The target is 5-formyltetrahydrofolate cyclo-ligase from Eubacteriales.

Target sequence: MDKNIIRKKMKEERNKLSNLQKGKLDNSVLQKVIKSEEYNKANSIFIFVSYGSEVDTHRIIKKALEQGKNICVPKVISKEDGMIAVRIHDFSELKSGAYGILEPEDTKFKVKESSIDLCYIPGVAFDKRGGRVGYGGGYYDRFFKKLREDSKKIALAYRFQVLDEVPMEEHDMFIDGIISD

Starting minibinder sequence: MSVSDAFRRPKTPEELRERLLELRRRHPEIFAEFAPDVTDENADDYEERQLALLLAEADRRIRRAAQ

Backbone model:
């Protein structure tokens, strides 16, 4: 199936969720994350800051900070460096501009990617072999190359985003698992 | 949510994409530095999250260059 057809279909499915339905699914994901073995073993966690109709990570971030985890989040800076990890100590450090996406204001607390134990990964669609349809530009694929080999890459997704198979190109990086509602 | 709040922000990938390409056209030197891979031909491959990230960084760089 073509990536653009998948992107359109997944957008339509996410847009069908009422606020109540989304809240229940997001709470299910939150509970599974905090009870998971990889979360409990991890000291340094990279996690996307959810945008729009994505699985809610704001509560996950707040909970992880409360539990003393080292939390870093993505920031785009250049084509050459792509996406970097920036440490935050409180959710309020994330600011939004005109486009509504929350980011740290600067790169003062850049994290060495090899220090990250666990990554929570966004995407449009996933499959159980570890395939992922991303957001374009290859930013996560390039970021994954900087991680330790034993770092875990776990997708956070709604169940409808998990397909039998997604298209993968030769240089696309696989992830290690999926947590869904 | 009020109707006025709904109109203040780009809502669709199409709106975000159009804004990104407009900023690229007006500021080609800035985009050559941070996002040279963005083109008219591949902008359709970008989803909302990535478009929003690129737009936020573009706005920041444009404001910095204007000072």

All structures, and all judgments of whether a replacement helps, harms or preserves binding, are computed rather than measured.

## Candidate 1: A35E

The binder bearing A35E is predicted to perform like the starting design. Ala35, in a binder loop, has no steady contact with the target, whereas Glu35 rests against target Lys79 and hydrogen-bonds to target Tyr139. The added contacts bring no clear benefit, so the starting sequence remains the working design.

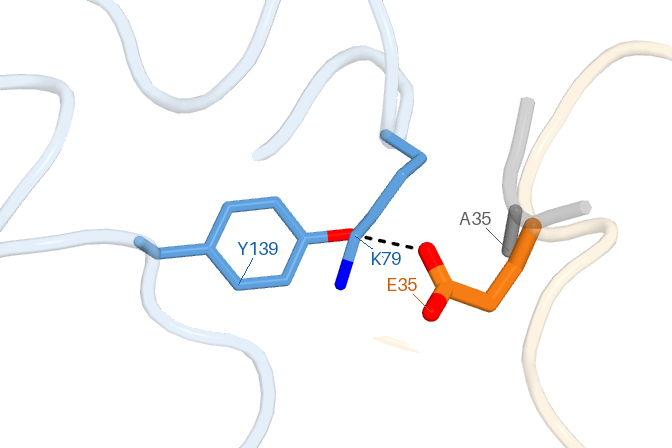
A35E beside target Lys79 and Tyr139, with the old side chain gray, the new one orange and target residues blue. Each close-up shows one of several predicted models, with close polar atoms joined by dashes; a bond that most other predictions lack is treated as absent in the text.

## Candidate 2: R49K/E57R

The R49K/E57R variant loses predicted affinity and is dropped. In the binder's fifth helix, Arg49 lies against target Phe48 and Tyr135, hydrogen-bonds to the backbone of target Val49 and forms a salt bridge with target Glu54. Binder Glu57 only grazes target Val76 and Ile77. The variant cannot be placed reliably, so its contacts are unknown, and either replacement could be responsible.

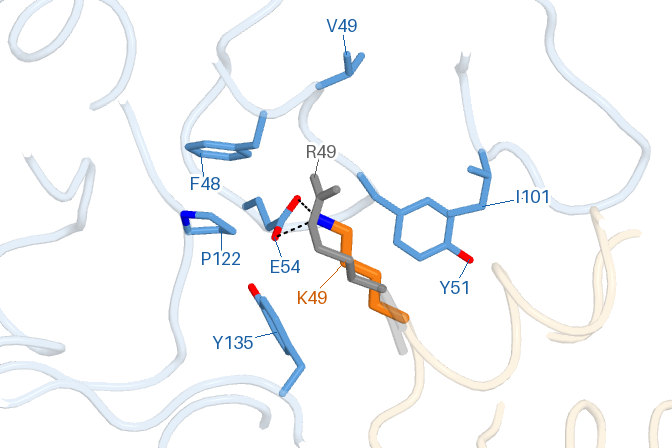
R49K among target Phe48, Val49, Glu54 and Tyr135.

## Candidate 3: E47V/L51R

Modelled binding after E47V/L51R moves sharply downward, and the working design stays. Binder loop residue Glu47 forms a salt bridge with target Arg7, touches target Val124 and pairs its backbone with that of target Tyr135. Leu51, in the fifth helix, has no steady target partner. Removing an acid and adding a base near Arg7 may be unfavorable, but there is no dependable structure to support this inference.

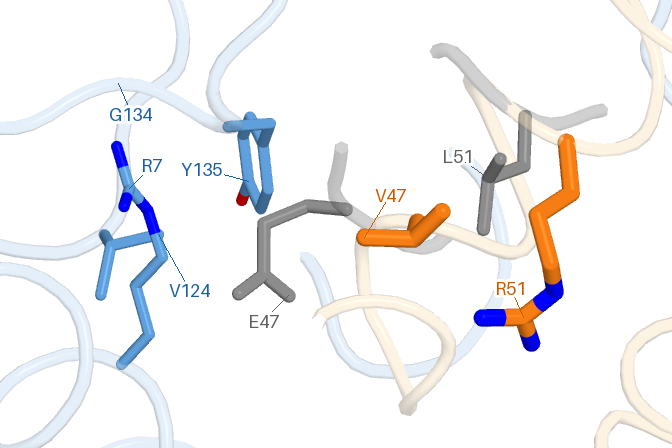
E47V/L51R with target Arg7, Val124 and Tyr135.

## Candidate 4: R49E

R49E in the binder is expected to leave binding about as it is. Glu49 still touches target Phe48. It gives up the salt bridge to target Glu54 but reaches that residue through a backbone hydrogen bond, and it also meets target Pro122 and hydrogen-bonds to target Tyr140. Other contacts come and go, so rearrangement may compensate for the reversed charge. The replacement is not kept.

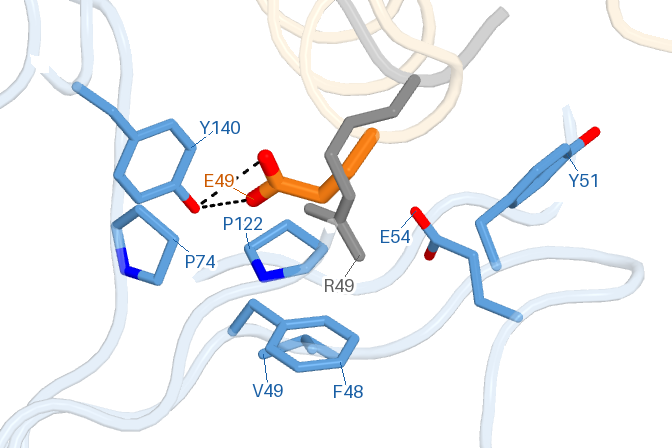
R49E with target Phe48, Glu54, Pro122 and Tyr140.

## Candidate 5: Y46F/D59N

Carrying Y46F/D59N, the binder is impaired in predicted binding, and the pair is discarded. Binder Tyr46 sits in a loop against target Gly136 and Gly137, while Asp59 in the fifth helix touches and hydrogen-bonds to target Tyr99. One replacement removes a hydroxyl and the other a charge. The variant's placement is uncertain, and the two effects cannot be separated.

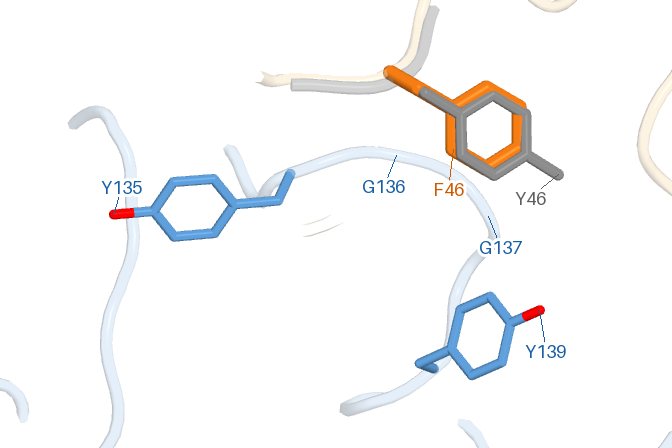
Y46F near target Tyr135, Gly136, Gly137 and Tyr139.

## Candidate 6: E47N/Q50N

The computed interface for E47N/Q50N is likely on a par with that of the working design. Binder Asn47 loses the contacts with target Arg7 and Val124 but retains the backbone pairing with target Tyr135. Binder Asn50, like Gln50, lies against target Tyr135 and Tyr139, and it adds a hydrogen bond to the backbone of target Gly136. Gains may offset losses, and neither replacement is adopted.

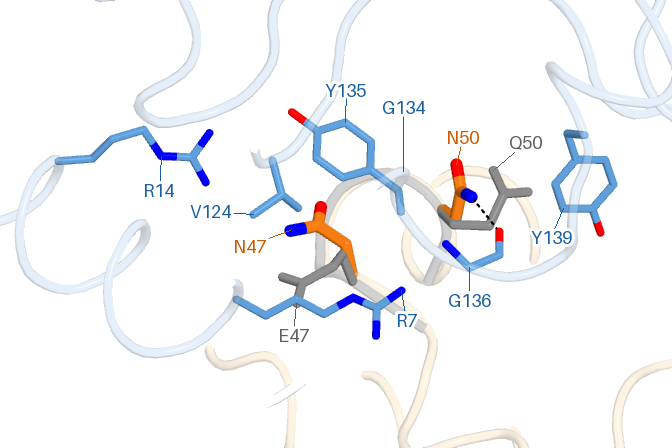
E47N/Q50N with target Arg7, Tyr135, Gly136 and Tyr139.

## Candidate 7: R49V

The binder bearing R49V is predicted to outperform the working design and takes its place. Valine abandons arginine's polar bonds and nestles against target Tyr51 and Tyr135, whose rings suit a nonpolar neighbor. The binder also shifts: its Asp44 backbone now hydrogen-bonds to target Lys11 and its Glu47 pairs with target Arg14, while its Arg19 draws away from target Tyr99. The benefit may owe as much to this repositioning as to valine's own contacts.

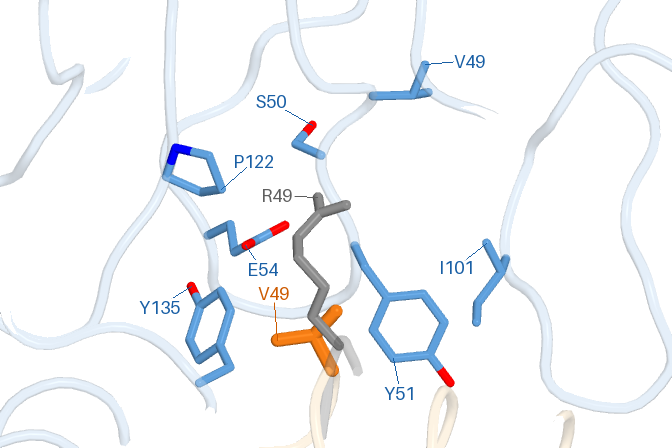
R49V among target Val49, Tyr51, Glu54 and Tyr135.

## Candidate 8: E48P/V49R

The E48P/V49R variant loses affinity in the prediction and is set aside. Binder Glu48, at the start of the fifth helix, leans on target Tyr51 and hydrogen-bonds to both the backbone and side chain of target Ser53. Proline cannot make those bonds and touches target Tyr135 instead. The binder docks differently, with Arg49 bonding to the backbone of target Val49 and contacting target Val76 and Ile101. Losing the Ser53 bonds is a plausible cause, though it is not isolated here.

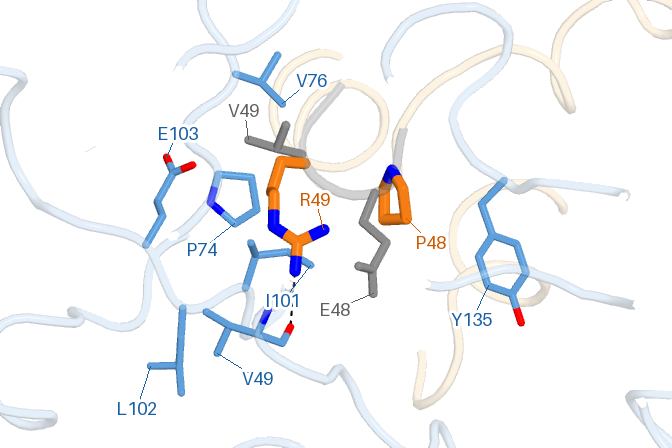
E48P/V49R with target Val49, Val76, Ile101 and Tyr135, the old binder superimposed on the new pose.

## Candidate 9: R9P/R17F

According to the model, binding after R9P/R17F falls far below that of the working design, which is retained. Binder Arg9, in a loop, merely brushes target Ala98, and Arg17 in the second helix makes no lasting target contact. These sparse contacts do not explain the loss, and the variant yields no trustworthy bound structure.

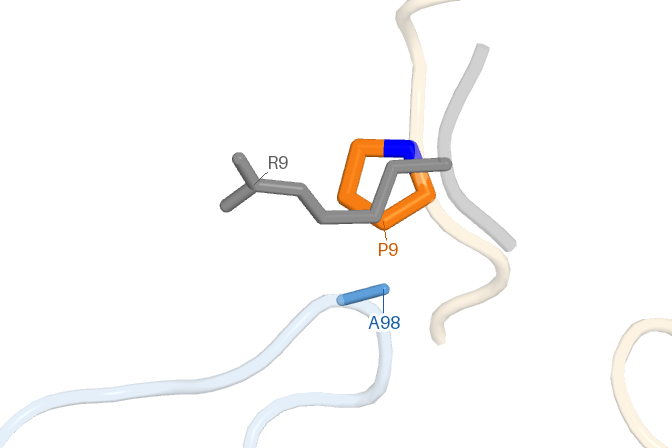
R9P near target Ala98, with the variant superimposed on the earlier design's pose.

## Candidate 10: R19N/L55G

R19N/L55G weakens predicted binding and is not carried forward. In the binder's second helix, Asn19 contacts target Tyr99 more fully than Arg19 does. In the fifth helix, however, Gly55 hardly reaches the ring that Leu55 rests on, and binder Asp59 loses both its packing and its hydrogen bond there. Leucine's bulk probably helps hold this patch together, and glycine may also loosen the helix, although an effect of R19N cannot be excluded.

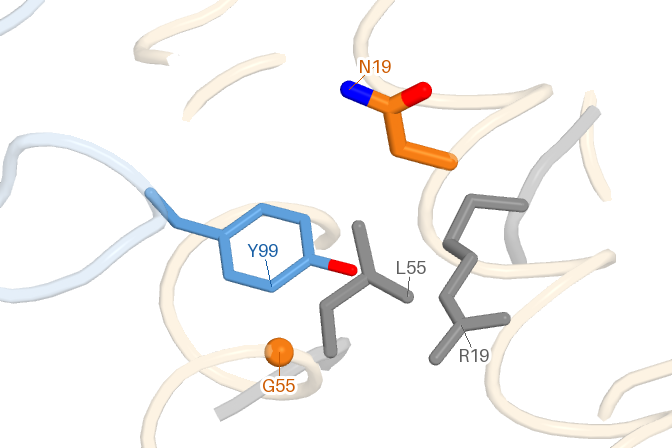
R19N/L55G around target Tyr99.

## Candidate 11: E47Q/Q50E

Carrying E47Q/Q50E, the binder is improved in computed binding and becomes the working design. Binder Gln47 exchanges the salt bridge to target Arg14 for a hydrogen bond, bonds to the backbone of target Arg7 and touches target Val124. Binder Glu50 stays against target Tyr135 but trades a hydrogen bond to that residue's backbone for a salt bridge with Arg7. In effect the negative charge moves three residues along, and the pair may help by giving both target arginines a partner.

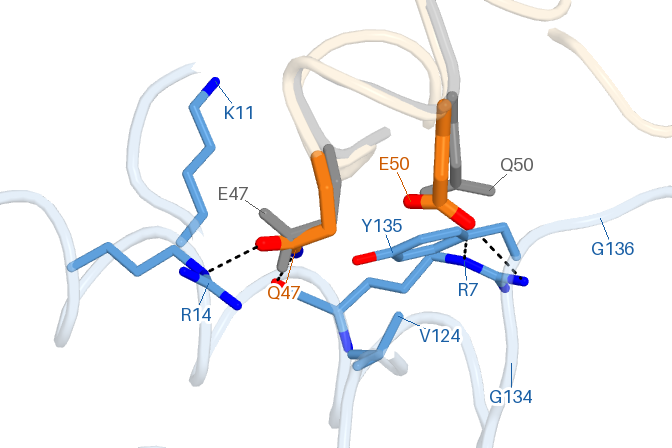
E47Q/Q50E with target Arg7, Arg14, Val124 and Tyr135.

## Candidate 12: E50Y

For E50Y, the modelled interface is likely about as good as that of the working design. Binder Tyr50 forfeits the salt bridge with target Arg7 but spreads over target Tyr135, Gly136 and Gly137, while binder Gln47 gains contact with target Lys11. Broader packing appears to make up for the lost charge pair. The working design keeps Glu50.

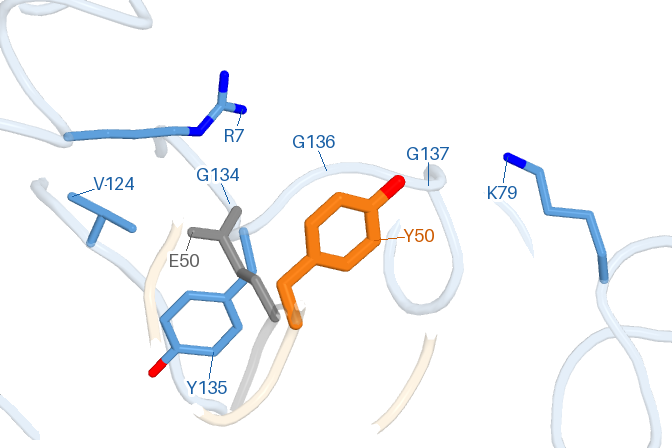
E50Y with target Arg7, Tyr135, Gly136 and Gly137.

## Candidate 13: E48P/R61M

The binder bearing E48P/R61M is predicted to underperform the working design by a wide margin and is rejected. The pair removes two polar anchors from the fifth helix: Glu48, which bonds to target Ser53, and Arg61, which forms a salt bridge with target Glu80. Neither proline nor methionine can reproduce these interactions, and the variant's position is unresolved. Pro48 again accompanies a loss, but again alongside another replacement.

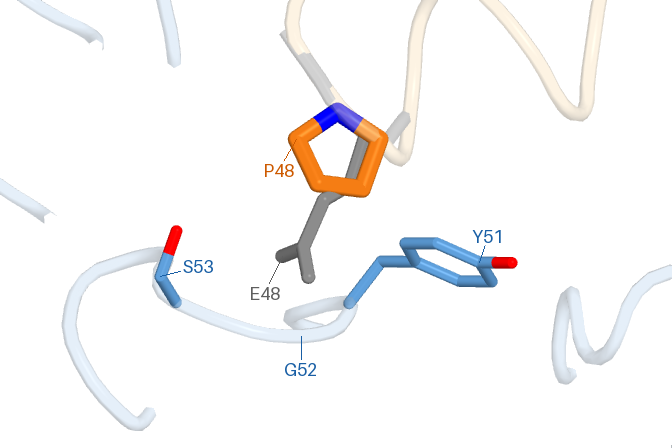
E48P near target Tyr51, Gly52 and Ser53, with the variant superimposed on the earlier design's pose.

## Candidate 14: D44E/V49R

The D44E/V49R variant gains predicted affinity and is adopted as the working design. Glu44, in the binder's fourth helix, preserves aspartate's backbone hydrogen bond and salt bridge to target Lys11, and neighboring Asp45 gains its own salt bridge to that lysine. Binder Arg49 keeps valine's contacts with target Tyr51, Glu54 and Tyr135, adding a salt bridge to Glu54 and a hydrogen bond to the backbone of target Val49.

These additions seem to outweigh losses elsewhere, including the bond from binder Gln47 to target Arg7. Since valine fares better than arginine in candidate 7, either the preference at position 49 depends on its surroundings or D44E supplies the gain.

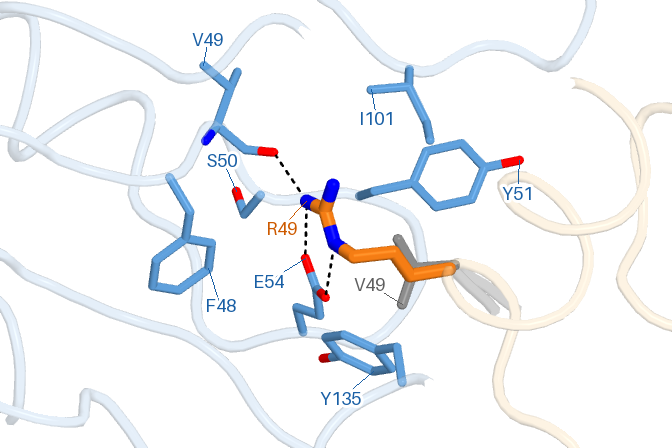
V49R among target Val49, Tyr51, Glu54 and Tyr135.

## Candidate 15: Q47E/L55K

Computed binding after Q47E/L55K moves downward, so the working design stands. Binder Glu47 turns the hydrogen bond with target Arg14 into a salt bridge and still touches target Val124 and Tyr135. Binder Lys55, unlike leucine, scarcely meets target Tyr99. Hydrogen bonds also vanish between binder Asp59 and Tyr99, and between binder Arg60 and the backbone of target Ile77. The resemblance to candidate 10 suggests that losing Leu55 is costly, though neither candidate changes it alone.

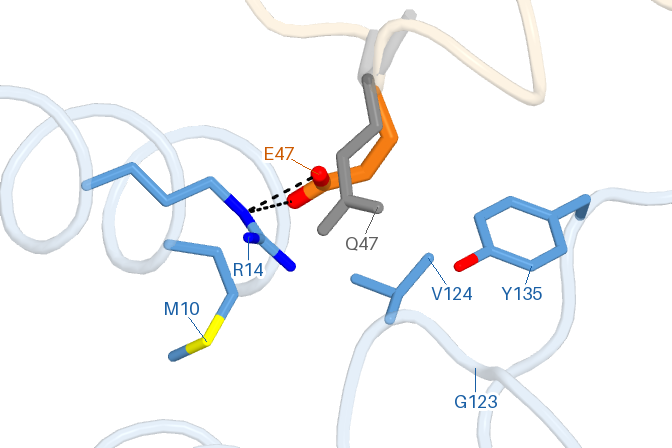
Q47E with target Arg14, Val124 and Tyr135.

## What the target wants from a binder

The best design overall is candidate 14, which is predicted to bind far better than the start and has a confidently modelled interface. Its net change is D44E/E47Q/Q50E, because position 49 returns to arginine.

Final sequence: MSVSDAFRRPKTPEELRERLLELRRRHPEIFAEFAPDVTDENAEDYQERELALLLAEADRRIRRAAQ

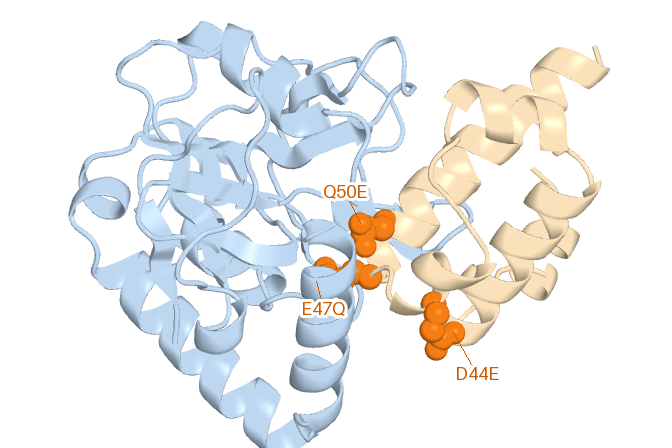
The final complex, with the target pale blue, the binder pale orange and the side chains that differ from the start as orange spheres.

The predictions favor an interface carried by the binder's fifth helix and the residues just before it. Facing target Arg7, Lys11 and Arg14, they favor acids at binder positions 44 and 45, and a neutral amide at 47 combined with glutamate at 50, where tyrosine serves about equally well. Position 49 accepts varied chemistry: valine suits target Tyr51 and Tyr135, while arginine, together with Glu44, gives the best design and also pairs with target Glu54.

The predictions also favor retaining a hydrogen-bond acceptor at binder position 48 for target Ser53, leucine at 55 and aspartate at 59 for target Tyr99, and a positive charge at 61 for target Glu80. They disfavor designs with proline at 48 or with glycine or lysine at 55, as well as R49K/E57R, E47V/L51R, Y46F/D59N and R9P/R17F. All of these cautions come from paired replacements, so the share of each individual residue remains uncertain.